Client: The surface my minibinder covers, on a glycolipid-binding protein from Actinomycetes, is a stretch of strands with neighbouring loops, one of them rich in acidic residues.

The target sequence is: MTTRVVAWRRADEDAGHSLARMERRPGGWLFHGTEVLAGPETLLACSFRVEVDDACATRSVEVTAVSAAGERRLVLAAGDDRRWTRDGEPDPALDGCVDVDVAATPLTNTLPIRRLAGLAAGEEVVTPVAWVDVPALGVTRVDQTYRRLGERSWRYSDDAHGAFELTVDDDGLVVDYTGMSTRVAG

The starting binder, 64 residues long, is: DSERHKMIEELAKKLSEEQKRELAKMDYPEFLKAIAEIFGEEALAEFTDVGISLFKRRIAREVA

A model of the two together, with the target as the first chain:
Amino acid sequence: MTTRVVAWRRADEDAGHSLARMERRPGGWLFHGTEVLAGPETLLACSFRVEVDDACATRSVEVTAVSAAGERRLVLAAGDDRRWTRDGEPDPALDGCVDVDVAATPLTNTLPIRRLAGLAAGEEVVTPVAWVDVPALGVTRVDQTYRRLGERSWRYSDDAHGAFELTVDDDGLVVDYTGMSTRVAG
Amino acid sequence: DSERHKMIEELAKKLSEEQKRELAKMDYPEFLKAIAEIFGEEALAEFTDVGISLFKRRIAREVA
Repeated sequence: MTTRVVAWRRADEDAGHSLARMERRPGGWLFHGTEVLAGPETLLACSFRVEVDDACATRSVEVTAVSAAGERRLVLAAGDDRRWTRDGEPDPALDGCVDVDVAATPLTNTLPIRRLAGLAAGEEVVTPVAWVDVPALGVTRVDQTYRRLGERSWRYSDDAHGAFELTVDDDGLVVDYTGMSTRVAG
Repeated sequence: DSERHKMIEELAKKLSEEQKRELAKMDYPEFLKAIAEIFGEEALAEFTDVGISLFKRRIAREVA
């Protein structure tokens, strides 16, 4: 059983830090954490809790965000059949999504990376995600491509947002998210 | 990195508020075409697709 606690500093113009905990649970994993961003264009706090099964497929998500617009909360759940609810109501637009992607944190990139650990360098997979914008907490389906670049190096991309590169440790936790976050502890 | 961040900030400063609002509505392929027209291909030659994507994120943050 491994419990990890890691922290990141923002590498872009936003001043901020993230802390996240990864914990082994019966039947899966629990990931939770908090991010505070205080930059020229961004002032928010976001807390999140993500439960996944043994294959790192998302089962439940809780996100709370505080910003100038107030406080917002989002609850997502997904069953083995990959049917999703948003705040308790079926949301067919999300059906088929495997992972949640919470935009404010590098933590949720760990989910597909752990699930796709068998990819060889150069291989890629398209995987649908429930993409959560922060602080508004709107949710949309995004089809992301994850490509393994090397032993610790990954790239992911989608048509809406572009492309991003990451390095990870042996647990799939992000060490460097190029241009966004850098691991500072854990 | 730090140099990439500085370059992104310099480009962002050259955009009007109206340009930023229009750019923030675009998906990546449209965004790329628009900034190439605004800044010219030479100004963007030092960026990878990751650099362009970070620029896009920077603009979206400001408008939000």

Consultant: The binder lays its fifth helix across target residues 160 to 165 and Met180, reaching the acidic loop of Asp12, Glu13 and Asp14. All structures and binding outcomes here are computational estimates, not measurements.

Client: In the first helix, binder Glu9 sits near target Glu13. Is E9T favourable or unfavourable for binding?

Consultant: Favourable, by prediction, so this design becomes the parent sequence. Thr9 only grazes Glu13, and the benefit may come from removing repulsion between two acids.

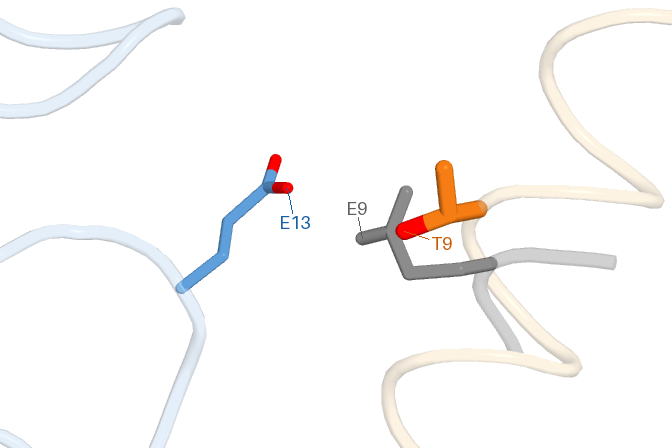
E9T beside target Glu13, with the old side chain gray, the new one orange and target residues blue. These views use one predicted model apiece and draw its polar contacts as dashes; a bond that most other predictions lack is treated as absent in the text.

Client: Binder Ala36 has no stable target contact. Arg61, near target Arg10, forms a salt bridge with Asp14 and a hydrogen bond with Thr42. Is A36K+R61K worth synthesizing for tighter binding?

Consultant: Yes, binding is predicted to improve, and both changes join the parent sequence. Lys61 remains near Arg10 but pairs with target Asp12, Glu13 and Asp14, while Lys36 finds no steady partner. A better fit to the acidic loop is plausible, though neither change is isolated.

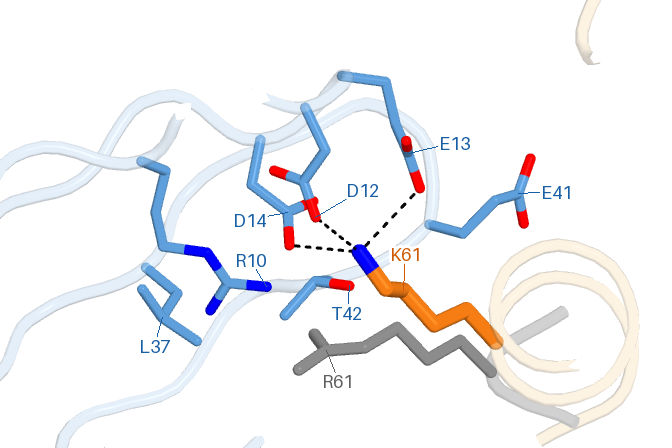
R61K among target Arg10, Asp12, Glu13, Asp14 and Thr42.

Client: Binder Arg58 rests against target Glu13, and Lys61 has those salt bridges. Give me a call on R58K+K61A: keep, cut, or indifferent?

Consultant: Cut; modelled binding worsens. Lys58 pairs with Glu13, but Ala61 hardly reaches the target. Losing the Lys61 bridges probably outweighs that gain, although the two changes cannot be separated.

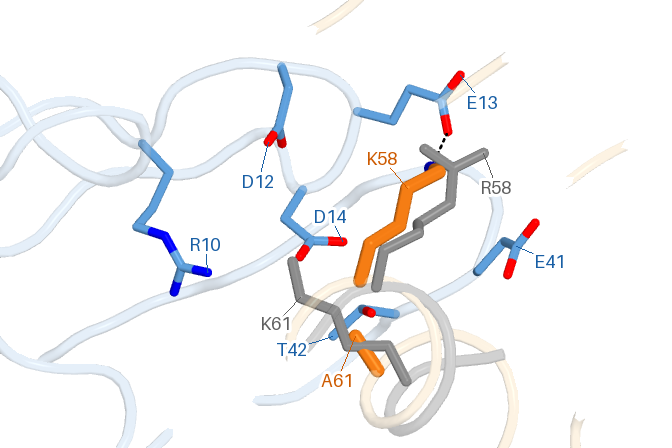
R58K+K61A with target Arg10, Asp12, Glu13 and Asp14.

Client: Binder Thr9 now has no consistent target contact. Is binding lost with T9E?

Consultant: Yes, predicted binding declines, so Thr9 stays. The restored glutamate has no steady contact either, so contacts don't explain this. Longer-range repulsion from the acidic loop would fit both results at this position.

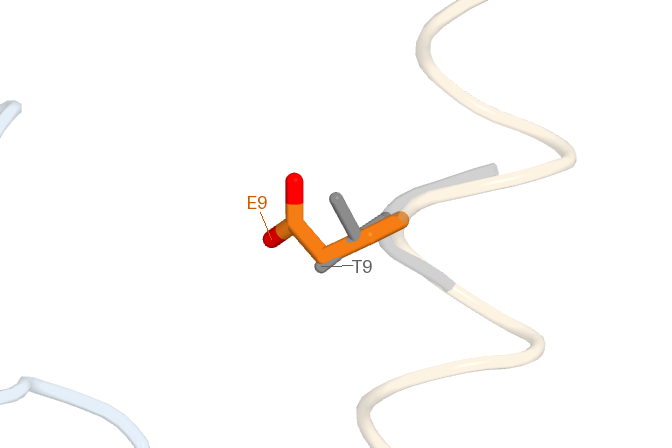
T9E, with no target residue near enough to draw.

Client: Binder Lys56 hydrogen-bonds to the backbone of target Ala160. Suppose K56Q is introduced. What happens to binding?

Consultant: It is expected to weaken sharply. The binder has no reliable placement with Gln56. Glutamine can donate hydrogen bonds, but may lack the reach or charge this site favours.

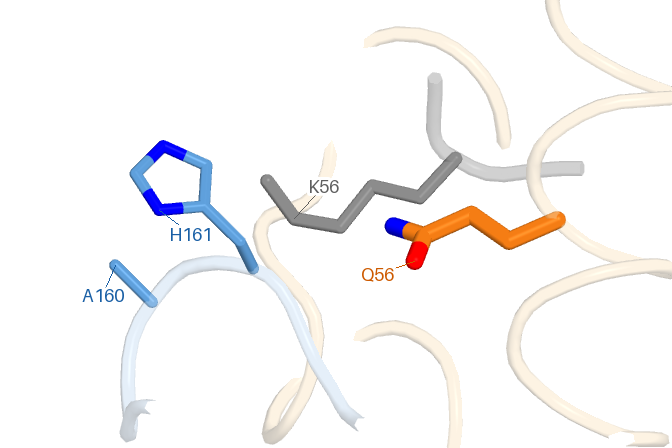
K56Q beside target Ala160 and His161.

Client: Binder Asp49 forms a salt bridge with target Arg155, while binder Arg57 lies against target Met180, near Arg10. Does D49Q+R57T leave binding unchanged?

Consultant: No, computed binding falls a long way, and the complex is too uncertain to read new contacts. Removing a charge pair and a long packing side chain together probably loosens the fifth helix, with each change's share unknown.

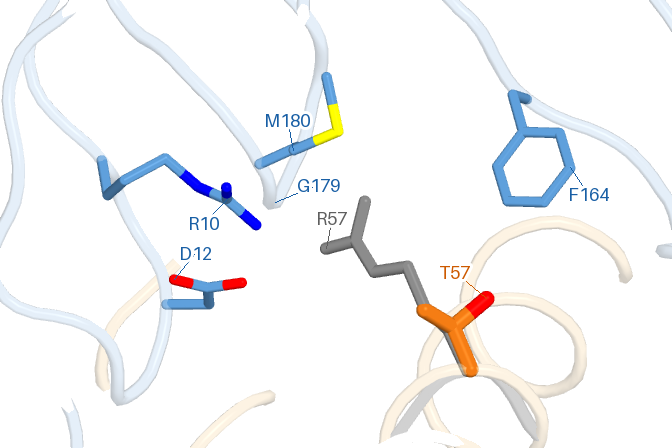
R57T overlaid on the parent pose, with target Arg10, Phe164 and Met180.

Client: Binder Ser53 nestles against target Gly162, Ala163 and Phe164, hydrogen-bonding to the Ala163 backbone. Is S53Y favourable or unfavourable?

Consultant: Unfavourable in the prediction. The binder adopts a different pose, where Tyr53 hydrogen-bonds to target Asp53 and touches target Ala55, Ala57 and Arg82. The ring seems too large for the place serine occupies against the strand.

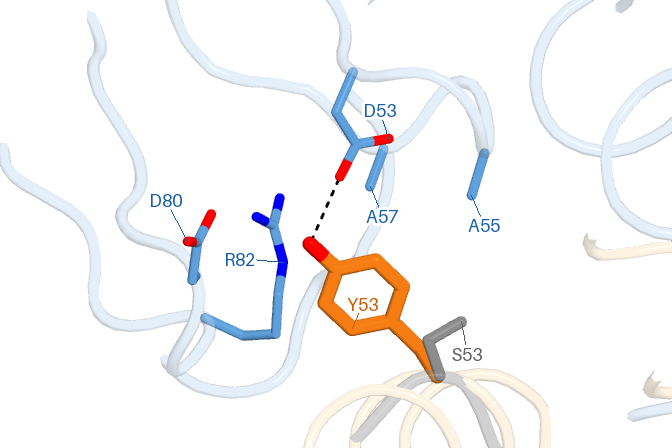
S53Y with target Asp53, Ala55, Ala57 and Arg82, the parent overlaid on the variant's pose.

Client: Binder Arg58 leans on target Glu13. Is R58E worth making if I want tighter binding?

Consultant: No, it is predicted to bind far worse, with no dependable bound arrangement. Reversing the charge presumably sets one acid against a loop that already holds three.

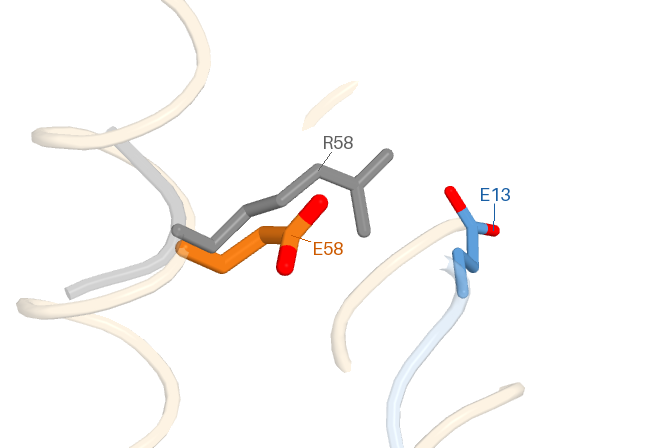
R58E next to target Glu13.

Client: For that same arginine beside Glu13, what is your call on R58F: keep, cut, or indifferent?

Consultant: Cut; expected binding worsens. Phe58 still touches Glu13, but binder Lys61 loses its bridges to target Asp12 and Glu13, even as binder Arg57 gains one to Asp14. Packing alone seems a poor substitute for positive charge here.

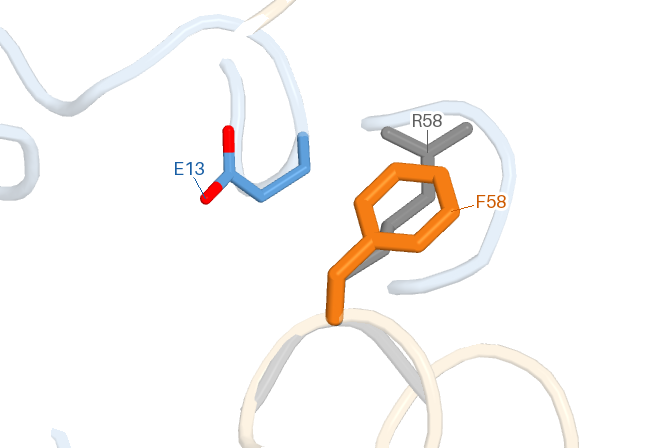
R58F next to target Glu13.

Client: Binder Leu54 sits against target Phe164 and Gly179. Is binding lost with L54H?

Consultant: Yes, modelled binding declines steeply. His54 keeps both contacts and adds a hydrogen bond to the backbone of target Thr178, so the contacts alone don't explain it. Burying a polar ring on a greasy patch may cost more than that bond repays.

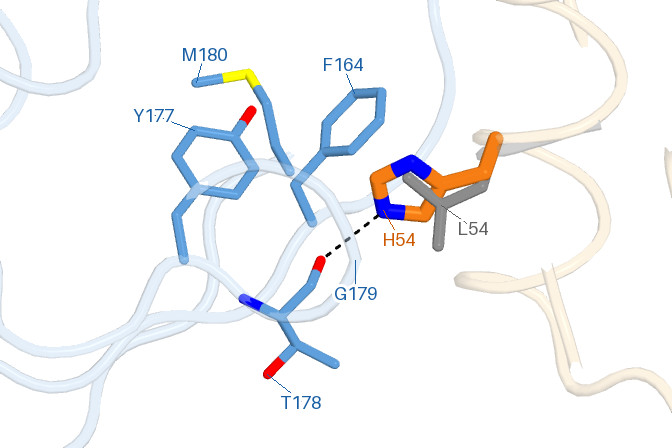
L54H with target Phe164, Thr178, Gly179 and Met180.

Client: Back in the first helix, binder Arg4 just brushes target Thr178 and Gly179. What would R4I do to binding?

Consultant: It would likely improve, according to the prediction, and Ile4 enters the parent sequence. Ile4 has no steady target contact, so the effect looks indirect. Binder His5 gains a hydrogen bond to the Gly179 backbone and leaves target Glu13, while binder Leu54 trades target Phe164 for Met180, suggesting a small reseating.

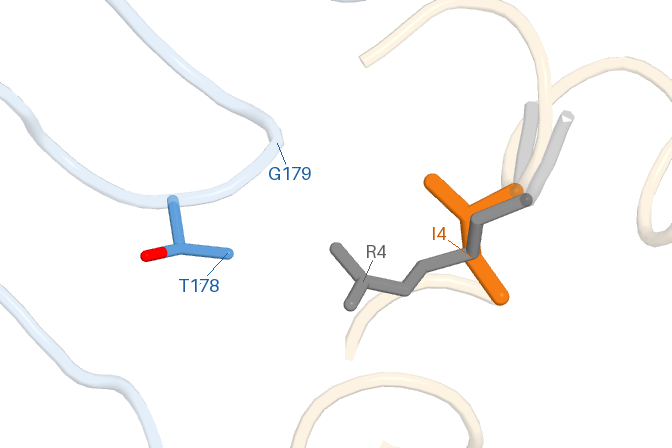
R4I near target Thr178 and Gly179.

Client: Binder Lys56 still bonds to the backbone of target Ala160. Does K56T leave binding unchanged?

Consultant: No, predicted binding drops heavily, and no convincing pose emerges. Like glutamine, threonine is shorter than lysine and uncharged, which supports a need for a long, positive donor.

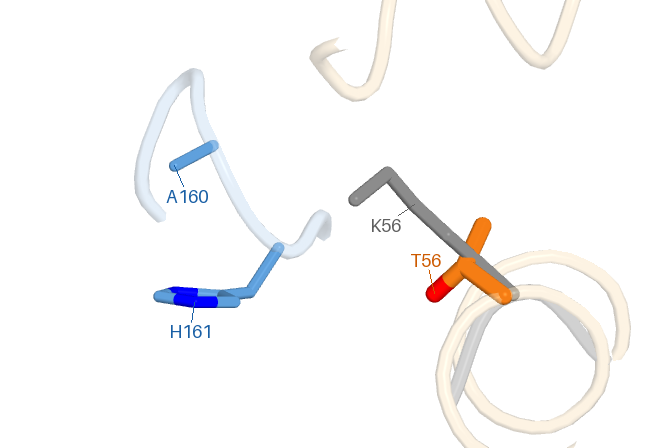
K56T beside target Ala160 and His161.

Client: Binder Leu54 now touches target Gly179 and Met180, and binder Arg57 meets Met180 near target Arg10. Is L54F+R57K favourable or unfavourable?

Consultant: Unfavourable, as computed. Phe54 spreads over target Phe164, Thr178, Gly179 and Met180, while Lys57 touches Phe164 instead of Met180. The ring may crowd the patch, or arginine's packing may be missed; this pair cannot tell us which.

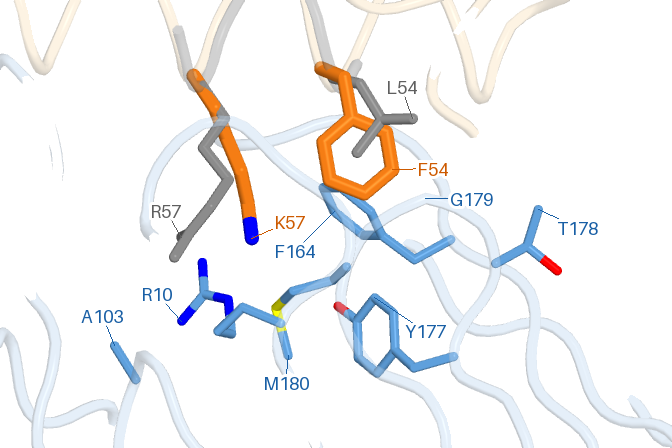
L54F+R57K with target Phe164, Thr178, Gly179 and Met180.

Client: At the binder's tip, Asp1 skims target Ala11 and Gly179, while Lys61 bridges to the acidic loop. Is D1A+K61Y worth synthesizing for tighter binding?

Consultant: No, it is expected to bind worse. Ala1 grazes Gly179, and Tyr61 makes only glancing contacts, including target Asp14 and Thr42. Lost salt bridges are the likelier cause, as in the design containing K61A, though both carry a second change.

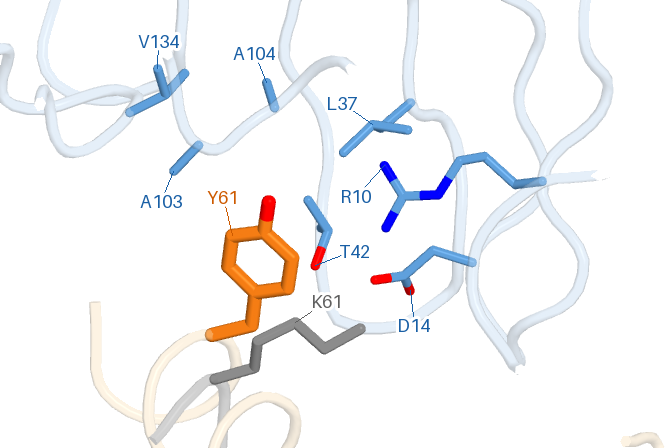
K61Y among target Arg10, Asp14, Leu37, Thr42 and Ala103.

Client: Binder Arg57 rests on target Met180, close to the like charge of Arg10. Keep, cut, or indifferent on R57V?

Consultant: Cut; predicted binding worsens. Val57 touches target Phe164 rather than Met180, just as lysine does. Arginine's reach to Met180 apparently matters more than any repulsion from Arg10.

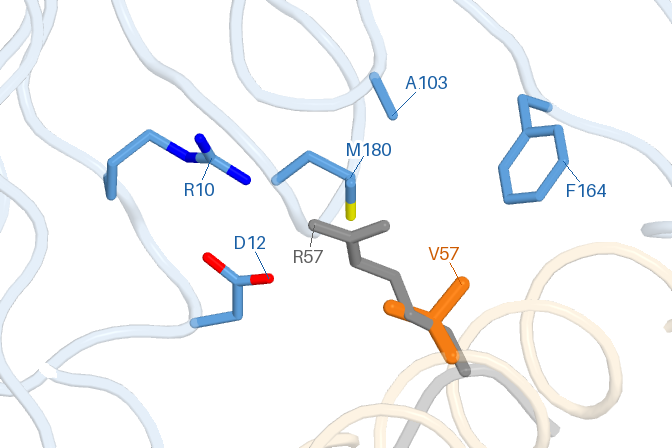
R57V with target Arg10, Phe164 and Met180.

Client: Binder Asp27, in a loop, lightly touches target Asp159 and Ala160, and binder Ser53 bonds to the backbone of target Ala163. Is binding lost with D27Y+S53N?

Consultant: Yes, computed binding declines greatly, leaving no trustworthy placement. Asparagine may disturb serine's close fit, or tyrosine may disturb the loop; this design alone cannot distinguish them.

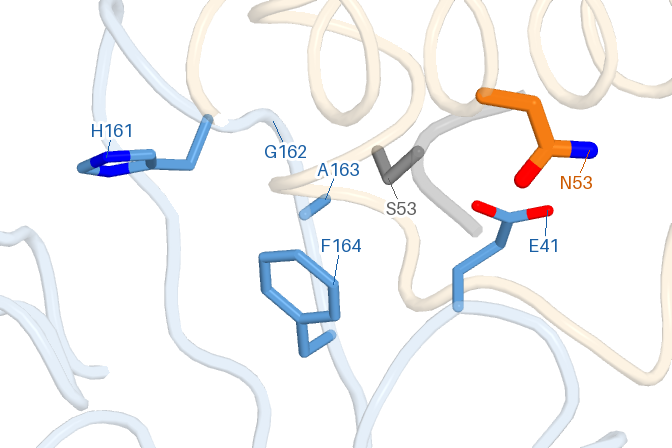
S53N overlaid on the parent pose, with target Gly162, Ala163 and Phe164.

Client: Binder Glu62 lies against target Glu41, and Asp27 has those light loop contacts. Suppose D27Y+E62R is introduced. What happens?

Consultant: Modelled binding weakens severely, with no clear pose to inspect. Arginine near Glu41 sounds complementary, so the original contacts offer little explanation. D27Y is common to this design and the previous one, but is not isolated in either.

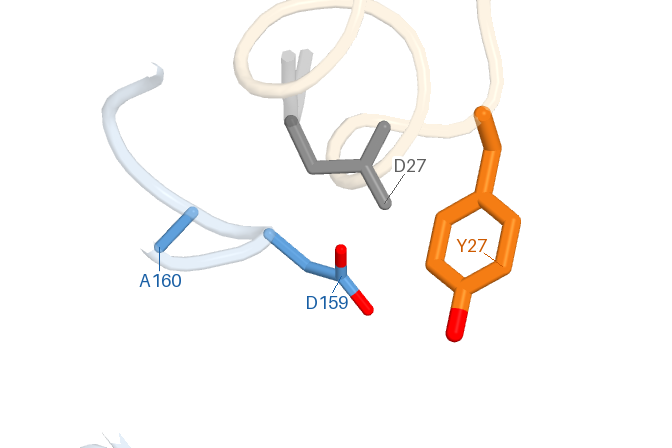
D27Y overlaid on the parent pose, with target Asp159 and Ala160.

Client: Binder Ser53 fits against target Gly162 to Phe164, with its backbone hydrogen bond. Does S53N alone leave binding unchanged?

Consultant: No, predicted binding goes far down, and the binder finds no assured position. This change is therefore damaging without D27Y. Together with tyrosine, it suggests that the strand leaves room only for a small side chain.

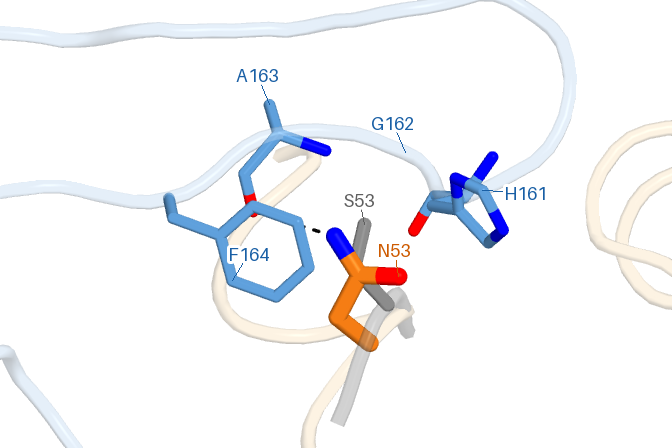
S53N with target His161, Gly162, Ala163 and Phe164.

Client: Which design comes out best overall?

Consultant: The one carrying R4I+E9T+A36K+R61K. It is predicted to bind far better than the start, with a confidently modelled interface.

Its sequence is: DSEIHKMITELAKKLSEEQKRELAKMDYPEFLKAIKEIFGEEALAEFTDVGISLFKRRIAKEVA

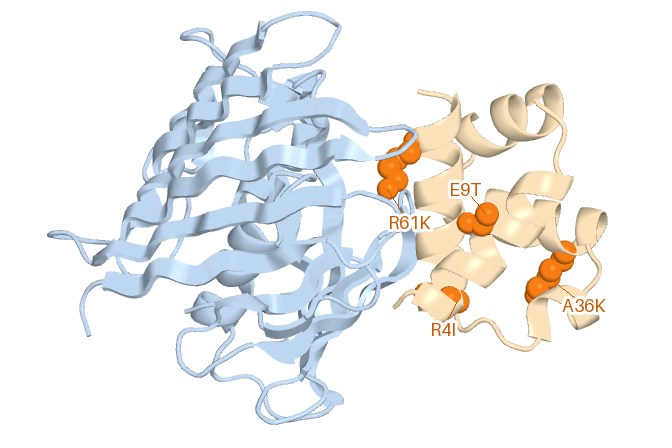
The whole final complex, with the target pale blue, the binder pale orange and side chains that differ from the start as orange spheres.

Client: What does this target want from a binder?

Consultant: The predictions favour a helix that fits closely along the target's strand and offers positive charge to its acidic loop. On the binder, that means small Ser53 bonding to the backbone of target Ala163, long Lys56 reaching the backbone of target Ala160, and nonpolar Leu54 with long Arg57 against target Met180. Binder Arg58 and Lys61 supply the salt bridges to target Asp12, Glu13 and Asp14.

The modelled interface also retains binder Asp49 paired with target Arg155, binder Val50 against target Phe164, and the backbone bond from binder Tyr28 to target Asp159, though none is tested alone. In the first helix, the predictions prefer uncharged Ile4 and Thr9, despite their scant direct contact.

They disfavour acids facing the acidic loop, larger residues at binder position 53, a polar ring at 54, and shorter, neutral side chains at 56 or 57. Extra contacts are not enough: both designs with a ring at 54 touch more of the target, yet are predicted to bind worse.